A nanobody against an archaeal DUF86 domain-containing protein

A single phenylalanine lay among isoleucines, arginines and many acidic residues at the helical site addressed by this nanobody (VHH). The target was a DUF86 domain-containing protein from Euryarchaeota, possibly just one domain of it. All structures and outcomes were computational predictions, and no effect on binding was measured experimentally.

Target sequence: MVLADKEVMSTLISELNNAMDALNDIISEGETEFMANRHLRGSAKYHFLVAIESVLDLSNHLITQNKWRLPENYADIFLVISENGIIKKEEAEHLGEMARFRNRLVHQYWKVDDAIIWEILVNDRLDITNYADKILDFLKTPFY

Starting nanobody: EVQLVESGGGLVQAGGSLRLSCVASGITVENRIMAWYRQPPGNERDWVATIMRTGILYADSVKGRFTVSRDNAKNTLYLQMNSLEPEDTATYYCWDFFLDIWGQGTLVTVSS

Modelled complex:
Amino acid sequence: MVLADKEVMSTLISELNNAMDALNDIISEGETEFMANRHLRGSAKYHFLVAIESVLDLSNHLITQNKWRLPENYADIFLVISENGIIKKEEAEHLGEMARFRNRLVHQYWKVDDAIIWEILVNDRLDITNYADKILDFLKTPFY
Amino acid sequence: EVQLVESGGGLVQAGGSLRLSCVASGITVENRIMAWYRQPPGNERDWVATIMRTGILYADSVKGRFTVSRDNAKNTLYLQMNSLEPEDTATYYCWDFFLDIWGQGTLVTVSS
């Protein structure tokens, strides 16, 4: 049985979906337009940060509500979720790498290569939504 | 523990070729964002090339002369350096983007 506050979850999922919709719109413009338009690049960085922060907040909410092991750092948050059967360890490790990347965006925003941002948007952003879907599927258990 | 270990450096005459290797342990190189950097003696590290799933980017100074590749079976990233110039003299480093880790470097010296 996993405890979660419905209004907190709904708010965080709404924030995630809004960020993901913005990222999908940016990706639909294509790589050439992305590289030529600093406003698209700035928007992509912002919404990617919002998406990662939303799933970190979802995860911390579950950890707090269920009194699970306190994580040692952002990457460990996903390991705690994995320990409780929601995702496999391999997925938690990958999401932990994503959280380290988020820290670099916050602290070294101007140093992250735009081509790397595009690579992550195209190839890795869906890992965020896949994780959120697994959280939501787990919470639909009849015990909460 | 994750480690990156570069090798293949040495002394080579101008116009010559070398292939550098970066063997990874603790991660697989497949599909990862990784890069080569170099540090000329007495200077800062300069970007050489980045390999991603979507493609490979090269610094203007090495385009057409250097090629990055990876061998997933050997868990190794390569830098093929052709038409070497004395300005290519540097310690060459392998780097993983997500973990932000570096190898120890391998020295390349290009003589006139």

Numbering ran sequentially along each chain and followed no antibody scheme. At the start, the binder's CDR3 residues Phe97 and Phe98 lay against that phenylalanine, the target's Phe101. CDR2 gathered around the target's Glu119, and Arg32 in CDR1 paired with its Glu97. Each variant was made from, and compared with, the best design so far, called the template.

The variant I33L/F98Q ranked lower than the starting design. In the template, Ile33 of CDR1 touched the target's Ile116, Glu119 and Ile120, while Phe98 rested against its Glu97, Phe101 and Ile120. The variant could not be placed reliably, so its contacts were unknown. A polar glutamine may have been a poor substitute for a ring beside hydrophobic residues.

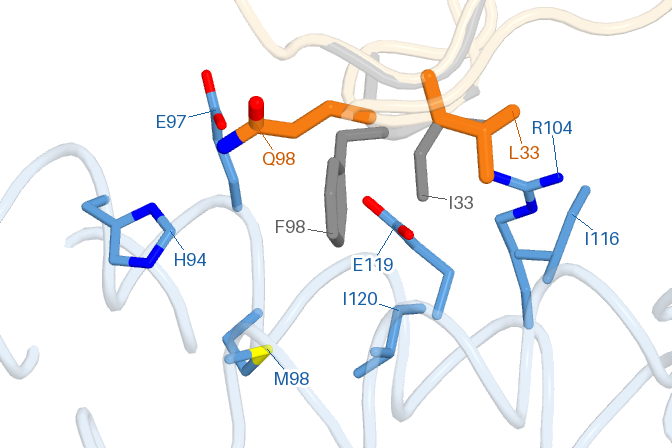
I33L/F98Q overlaid on the template's pose near target Glu97, Ile116, Glu119 and Ile120, with old side chains gray, new ones orange and target residues blue. Only one of the repeated predictions is pictured each time, with dashes for its possible hydrogen bonds; the text follows the consensus of the predictions, so the two can differ.

With I33N/M52W, predicted affinity fell. Met52 in CDR2 had lain along the target's Ala115, Ile116 and Glu119, sharing part of Ile33's surface. No dependable binding mode emerged. Asparagine may have been too polar for this patch, or tryptophan too bulky.

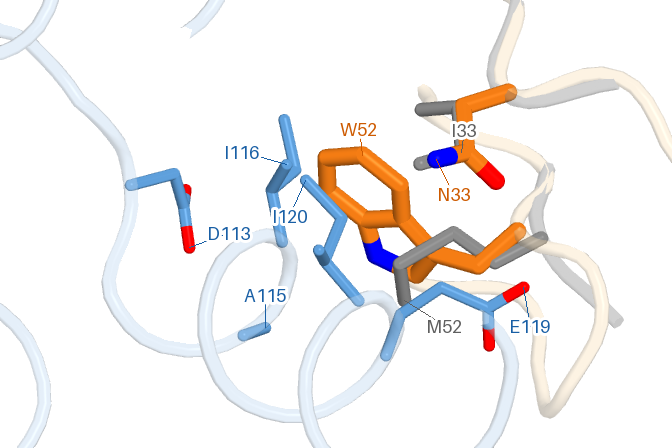
I33N/M52W overlaid on the template's pose near target Ala115, Ile116, Glu119 and Ile120.

T54R/F98N was predicted to weaken binding. Thr54 in CDR2 had hydrogen-bonded to the target's Glu119 through both backbone and side chain. The variant's placement was uncertain, but it lacked that hydroxyl and the ring at position 98, and either loss could have mattered.

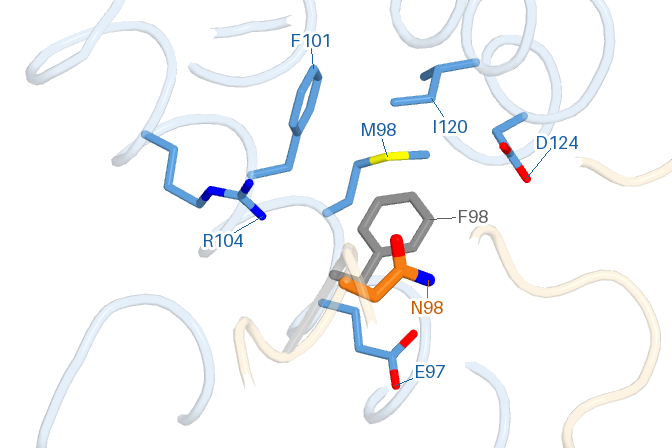
F98N overlaid on the template's pose near target Glu97, Phe101 and Ile120.

For R53Y/F98W, predicted affinity rose sharply. Arg53 in CDR2 had formed salt bridges with the target's Glu119 and Asp124. Tyrosine gave these up but kept the backbone hydrogen bond to Glu119, lay against Glu119, Asn123 and Asp124, and hydrogen-bonded to Asp124. Trp98 retained the phenylalanine's partners and also reached the target's His94, Met98 and Asp124. The two broad rings probably buried more surface, outweighing the lost salt bridges and the binder's Ile33 losing touch with Glu119 and Ile120. Their separate shares were unknown, and both were carried into the new template.

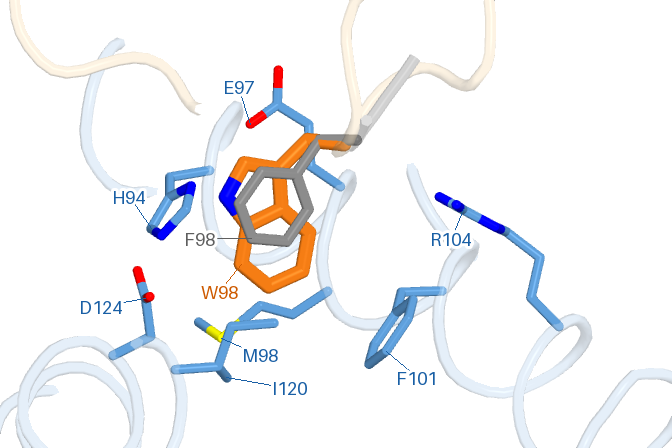
F98W among target His94, Glu97, Met98, Phe101, Ile120 and Asp124.

I33Q/L99Q ranked far lower than this template. Ile33 had still touched the target's Ile116, and Leu99 in CDR3 had leaned on its Glu97. Trading both nonpolar side chains for amides may have cost hydrophobic contact, although the model was too uncertain to show it.

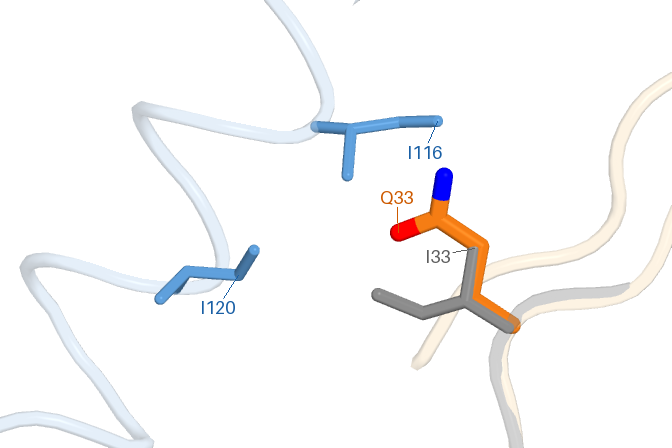
I33Q overlaid on the template's pose beside target Ile116 and Ile120.

Y53R/F97H lowered predicted affinity. The restored arginine kept the backbone bond to the target's Glu119 and the contact with Asn123, but lost Asp124 and did not recover its original salt bridges. Phe97 had nestled against the target's Phe101, Arg104, Ile116 and Ile120, with a backbone hydrogen bond to Arg104. Histidine preserved all of this except the packing against Arg104. Both positions appeared to fit less closely, and new contacts elsewhere, from binder Ile33 to Glu119 and binder Trp95 to Ile116, did not compensate.

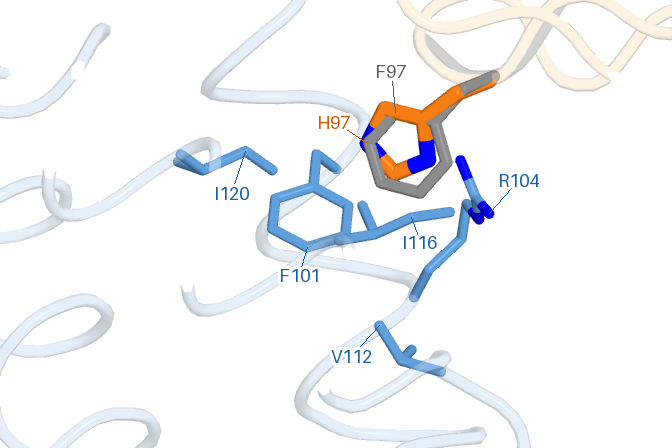
F97H beside target Phe101, Arg104, Ile116 and Ile120.

I33V/L57F was predicted to weaken binding greatly. Ile33 had met the target's Ile116, whereas Leu57 in CDR2 only grazed its Ala115. The variant had no trustworthy pose, and those modest contacts did not explain so large a drop.

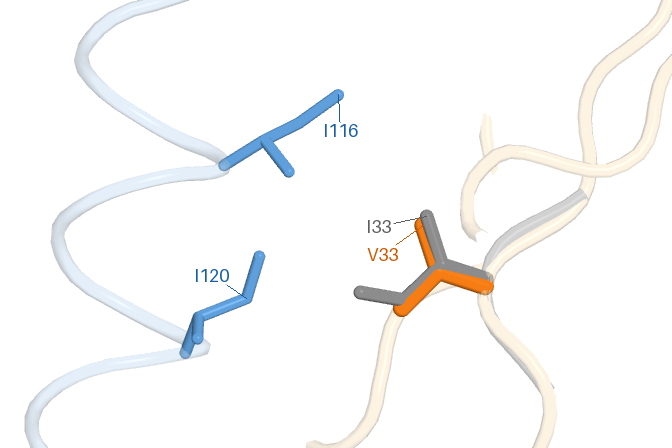
I33V beside target Ile116 and Ile120.

Under T50P/Y53R, predicted affinity fell steeply. Thr50 in CDR2 had scarcely reached the target's Ile116, but proline removes a backbone hydrogen-bond donor and could have distorted the strand supporting the loop. The variant also lacked the tyrosine that had engaged the target's Asp124. With its position on the target unresolved, neither explanation could be checked.

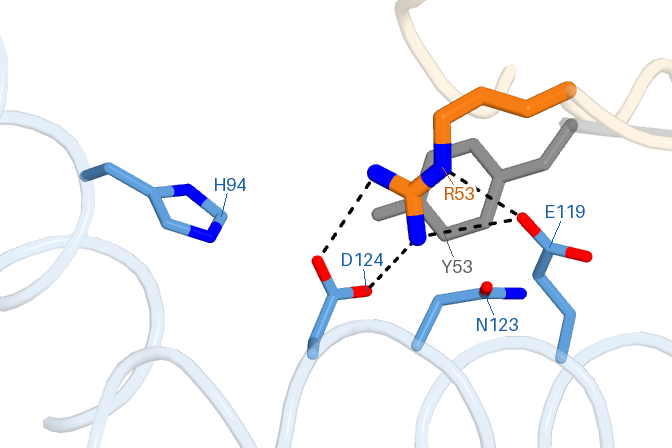
Y53R near target His94, Glu119, Asn123 and Asp124.

The pair R32P/M52I ranked much lower. Proline could not reproduce Arg32's salt bridge with the target's Glu97 and might have reshaped CDR1. Isoleucine, shorter and more rigid than methionine, may have fitted poorly along the target's Ala115, Ile116 and Glu119. No reliable complex was obtained.

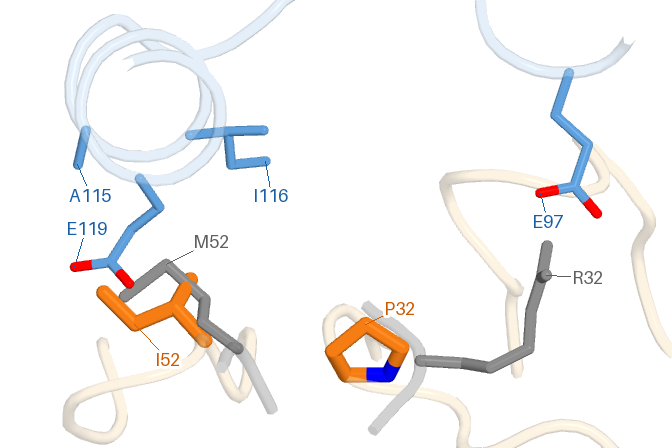
R32P/M52I near target Glu97, Ala115, Ile116 and Glu119.

R32L/Y53H brought a large fall in predicted affinity. The binding mode was again uncertain. Leucine, like proline, offered no charge to the target's Glu97, and histidine may have been too short to make tyrosine's hydrogen bond to its Asp124.

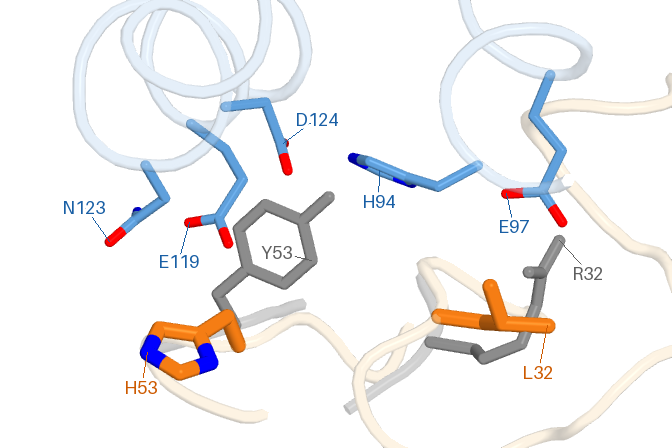
R32L/Y53H near target Glu97, Glu119, Asn123 and Asp124.

M52D/F97L was predicted to bind much more weakly. Aspartate put a negative charge where methionine had touched the target's Ile116 and Glu119, inviting repulsion from the latter. Leucine remained hydrophobic but had no flat ring to set against the target's Phe101 and Arg104. These were chemical inferences, since the variant found no convincing placement.

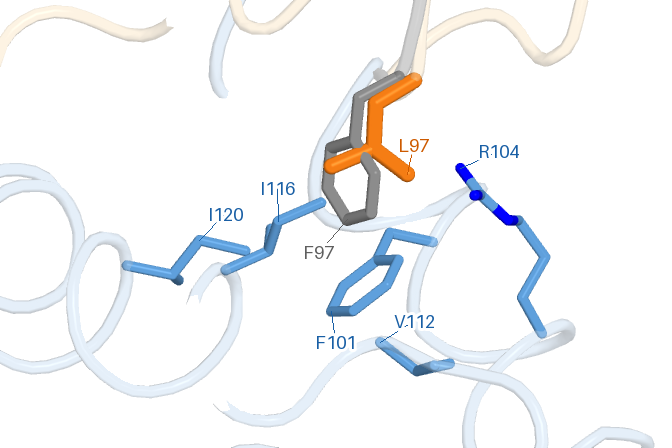
F97L overlaid on the template's pose near target Phe101, Arg104, Ile116 and Ile120.

After T54I/F97G, the design ranked far lower. Isoleucine lacked the hydroxyl with which Thr54 had bonded to the target's Glu119, and glycine had no side chain to cover its Phe101, Ile116 and Ile120. The modeled pose was unreliable, but both a polar anchor and hydrophobic packing were probably lost.

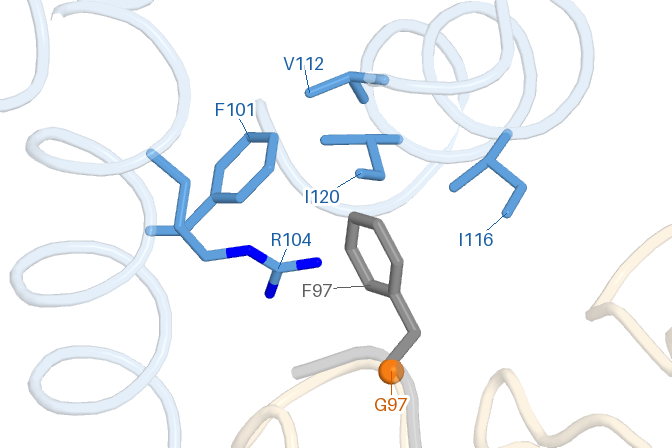
F97G overlaid on the template's pose near target Phe101, Arg104, Ile116 and Ile120.

G55R/L99R was predicted to strengthen binding. Gly55 in CDR2 had made no consistent contact, whereas arginine formed salt bridges with the target's Glu31 and Glu119. Arg99 kept leucine's packing against the target's Glu97 and added a salt bridge to it, though it also came close to the like charge of the target's Arg100. The attractions to this acidic surface apparently outweighed that repulsion, and the variant became the template.

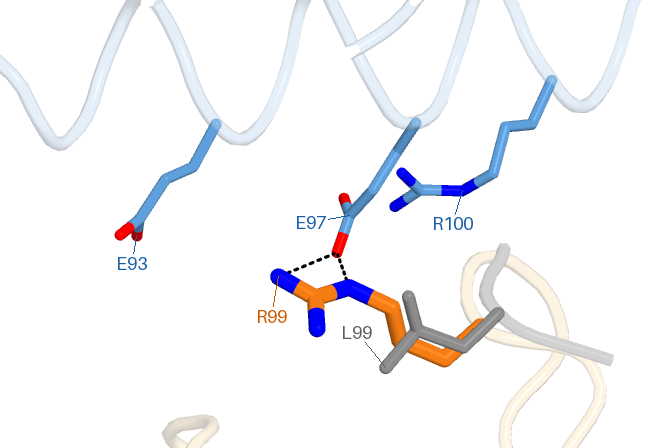
L99R beside target Glu93, Glu97 and Arg100.

With V29R/T54S, predicted affinity rose. Val29 in CDR1 had had no steady partner. Arginine lay against the target's His94, hydrogen-bonded to it and formed a salt bridge with its Asp124. Serine preserved both of threonine's hydrogen bonds to the target's Glu119. The new contacts suggested a role for Arg29, but the replacements were not tried separately. Both were kept in the template.

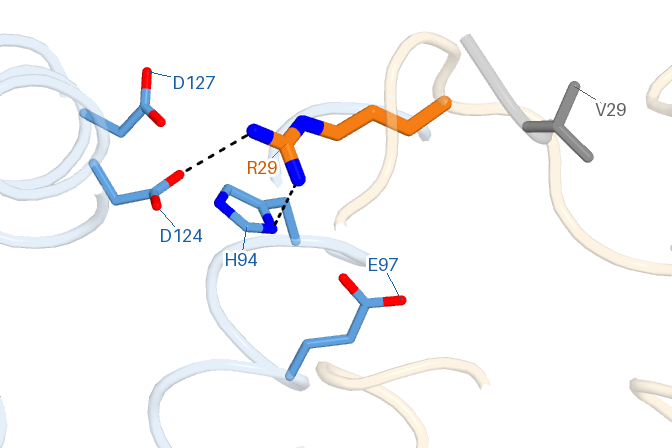
V29R near target His94, Glu97, Asp124 and Asp127, with the previous binder overlaid on the variant's pose.

T50Y/F97Y ranked far lower. Where threonine had only brushed the target's Ile116, Tyr50 packed against Ile116 and Val112. Tyr97 retained the target's Phe101, Ile116 and Ile120 and the backbone bond to Arg104 but, like histidine earlier, no longer packed against Arg104. The binder's Arg99 also ceased to lie near the target's Arg100. These changes did not account for the size of the loss, though the added bulk or a poorly accommodated hydroxyl may have contributed.

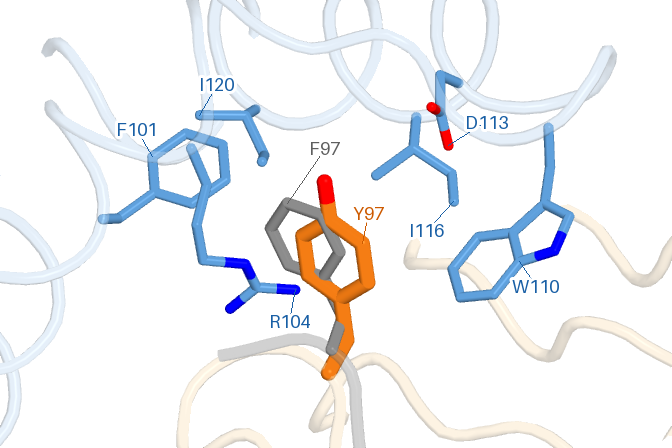
F97Y near target Phe101, Arg104, Trp110, Ile116 and Ile120.

The best design overall carried V29R/R53Y/T54S/G55R/F98W/L99R. It ranked far higher than the start, and its interface was modeled with confidence. Among its unchanged residues, Thr28 hydrogen-bonded to the target's Glu93, Trp95 touched Ile116, and Asp100 formed a salt bridge with Arg104.

Final nanobody: EVQLVESGGGLVQAGGSLRLSCVASGITRENRIMAWYRQPPGNERDWVATIMYSRILYADSVKGRFTVSRDNAKNTLYLQMNSLEPEDTATYYCWDFWRDIWGQGTLVTVSS

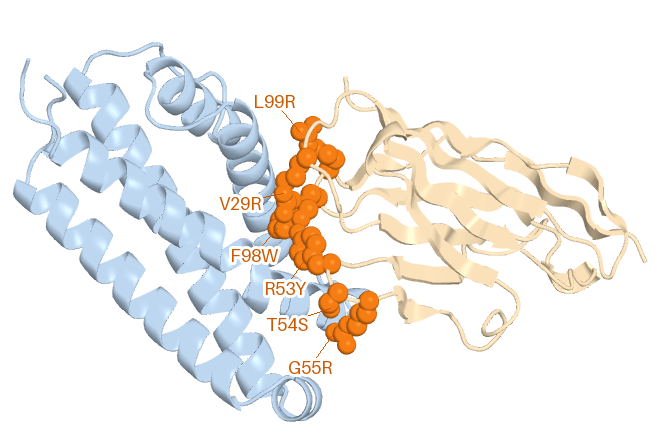
The whole final complex, with the target pale blue, the binder pale orange and side chains differing from the start as orange spheres.

The predictions favored an aromatic center surrounded by polar and charged contacts. In the center, the binder's Phe97 and Trp98 covered the target's Phe101 and Ile120, with nonpolar Ile33 and Met52 against Ile116. In CDR2, the preferred combination was tyrosine at 53 to reach the target's Asp124, a small hydroxyl-bearing residue at 54 for Glu119, and arginine at 55 for Glu31 and Glu119. Arginines at binder positions 29, 32 and 99 matched the target's Asp124 and Glu97, although returning arginine to 53 appeared only in lower-ranking variants.

The predictions disfavored variants that replaced the binder's Arg32, Ile33, Met52 or Phe97, even conservatively, put an amide at 98, removed the hydroxyl at 54, or introduced proline or tyrosine at 50. Because every replacement came with a partner, these preferences describe combinations and do not establish the effect of any one side chain.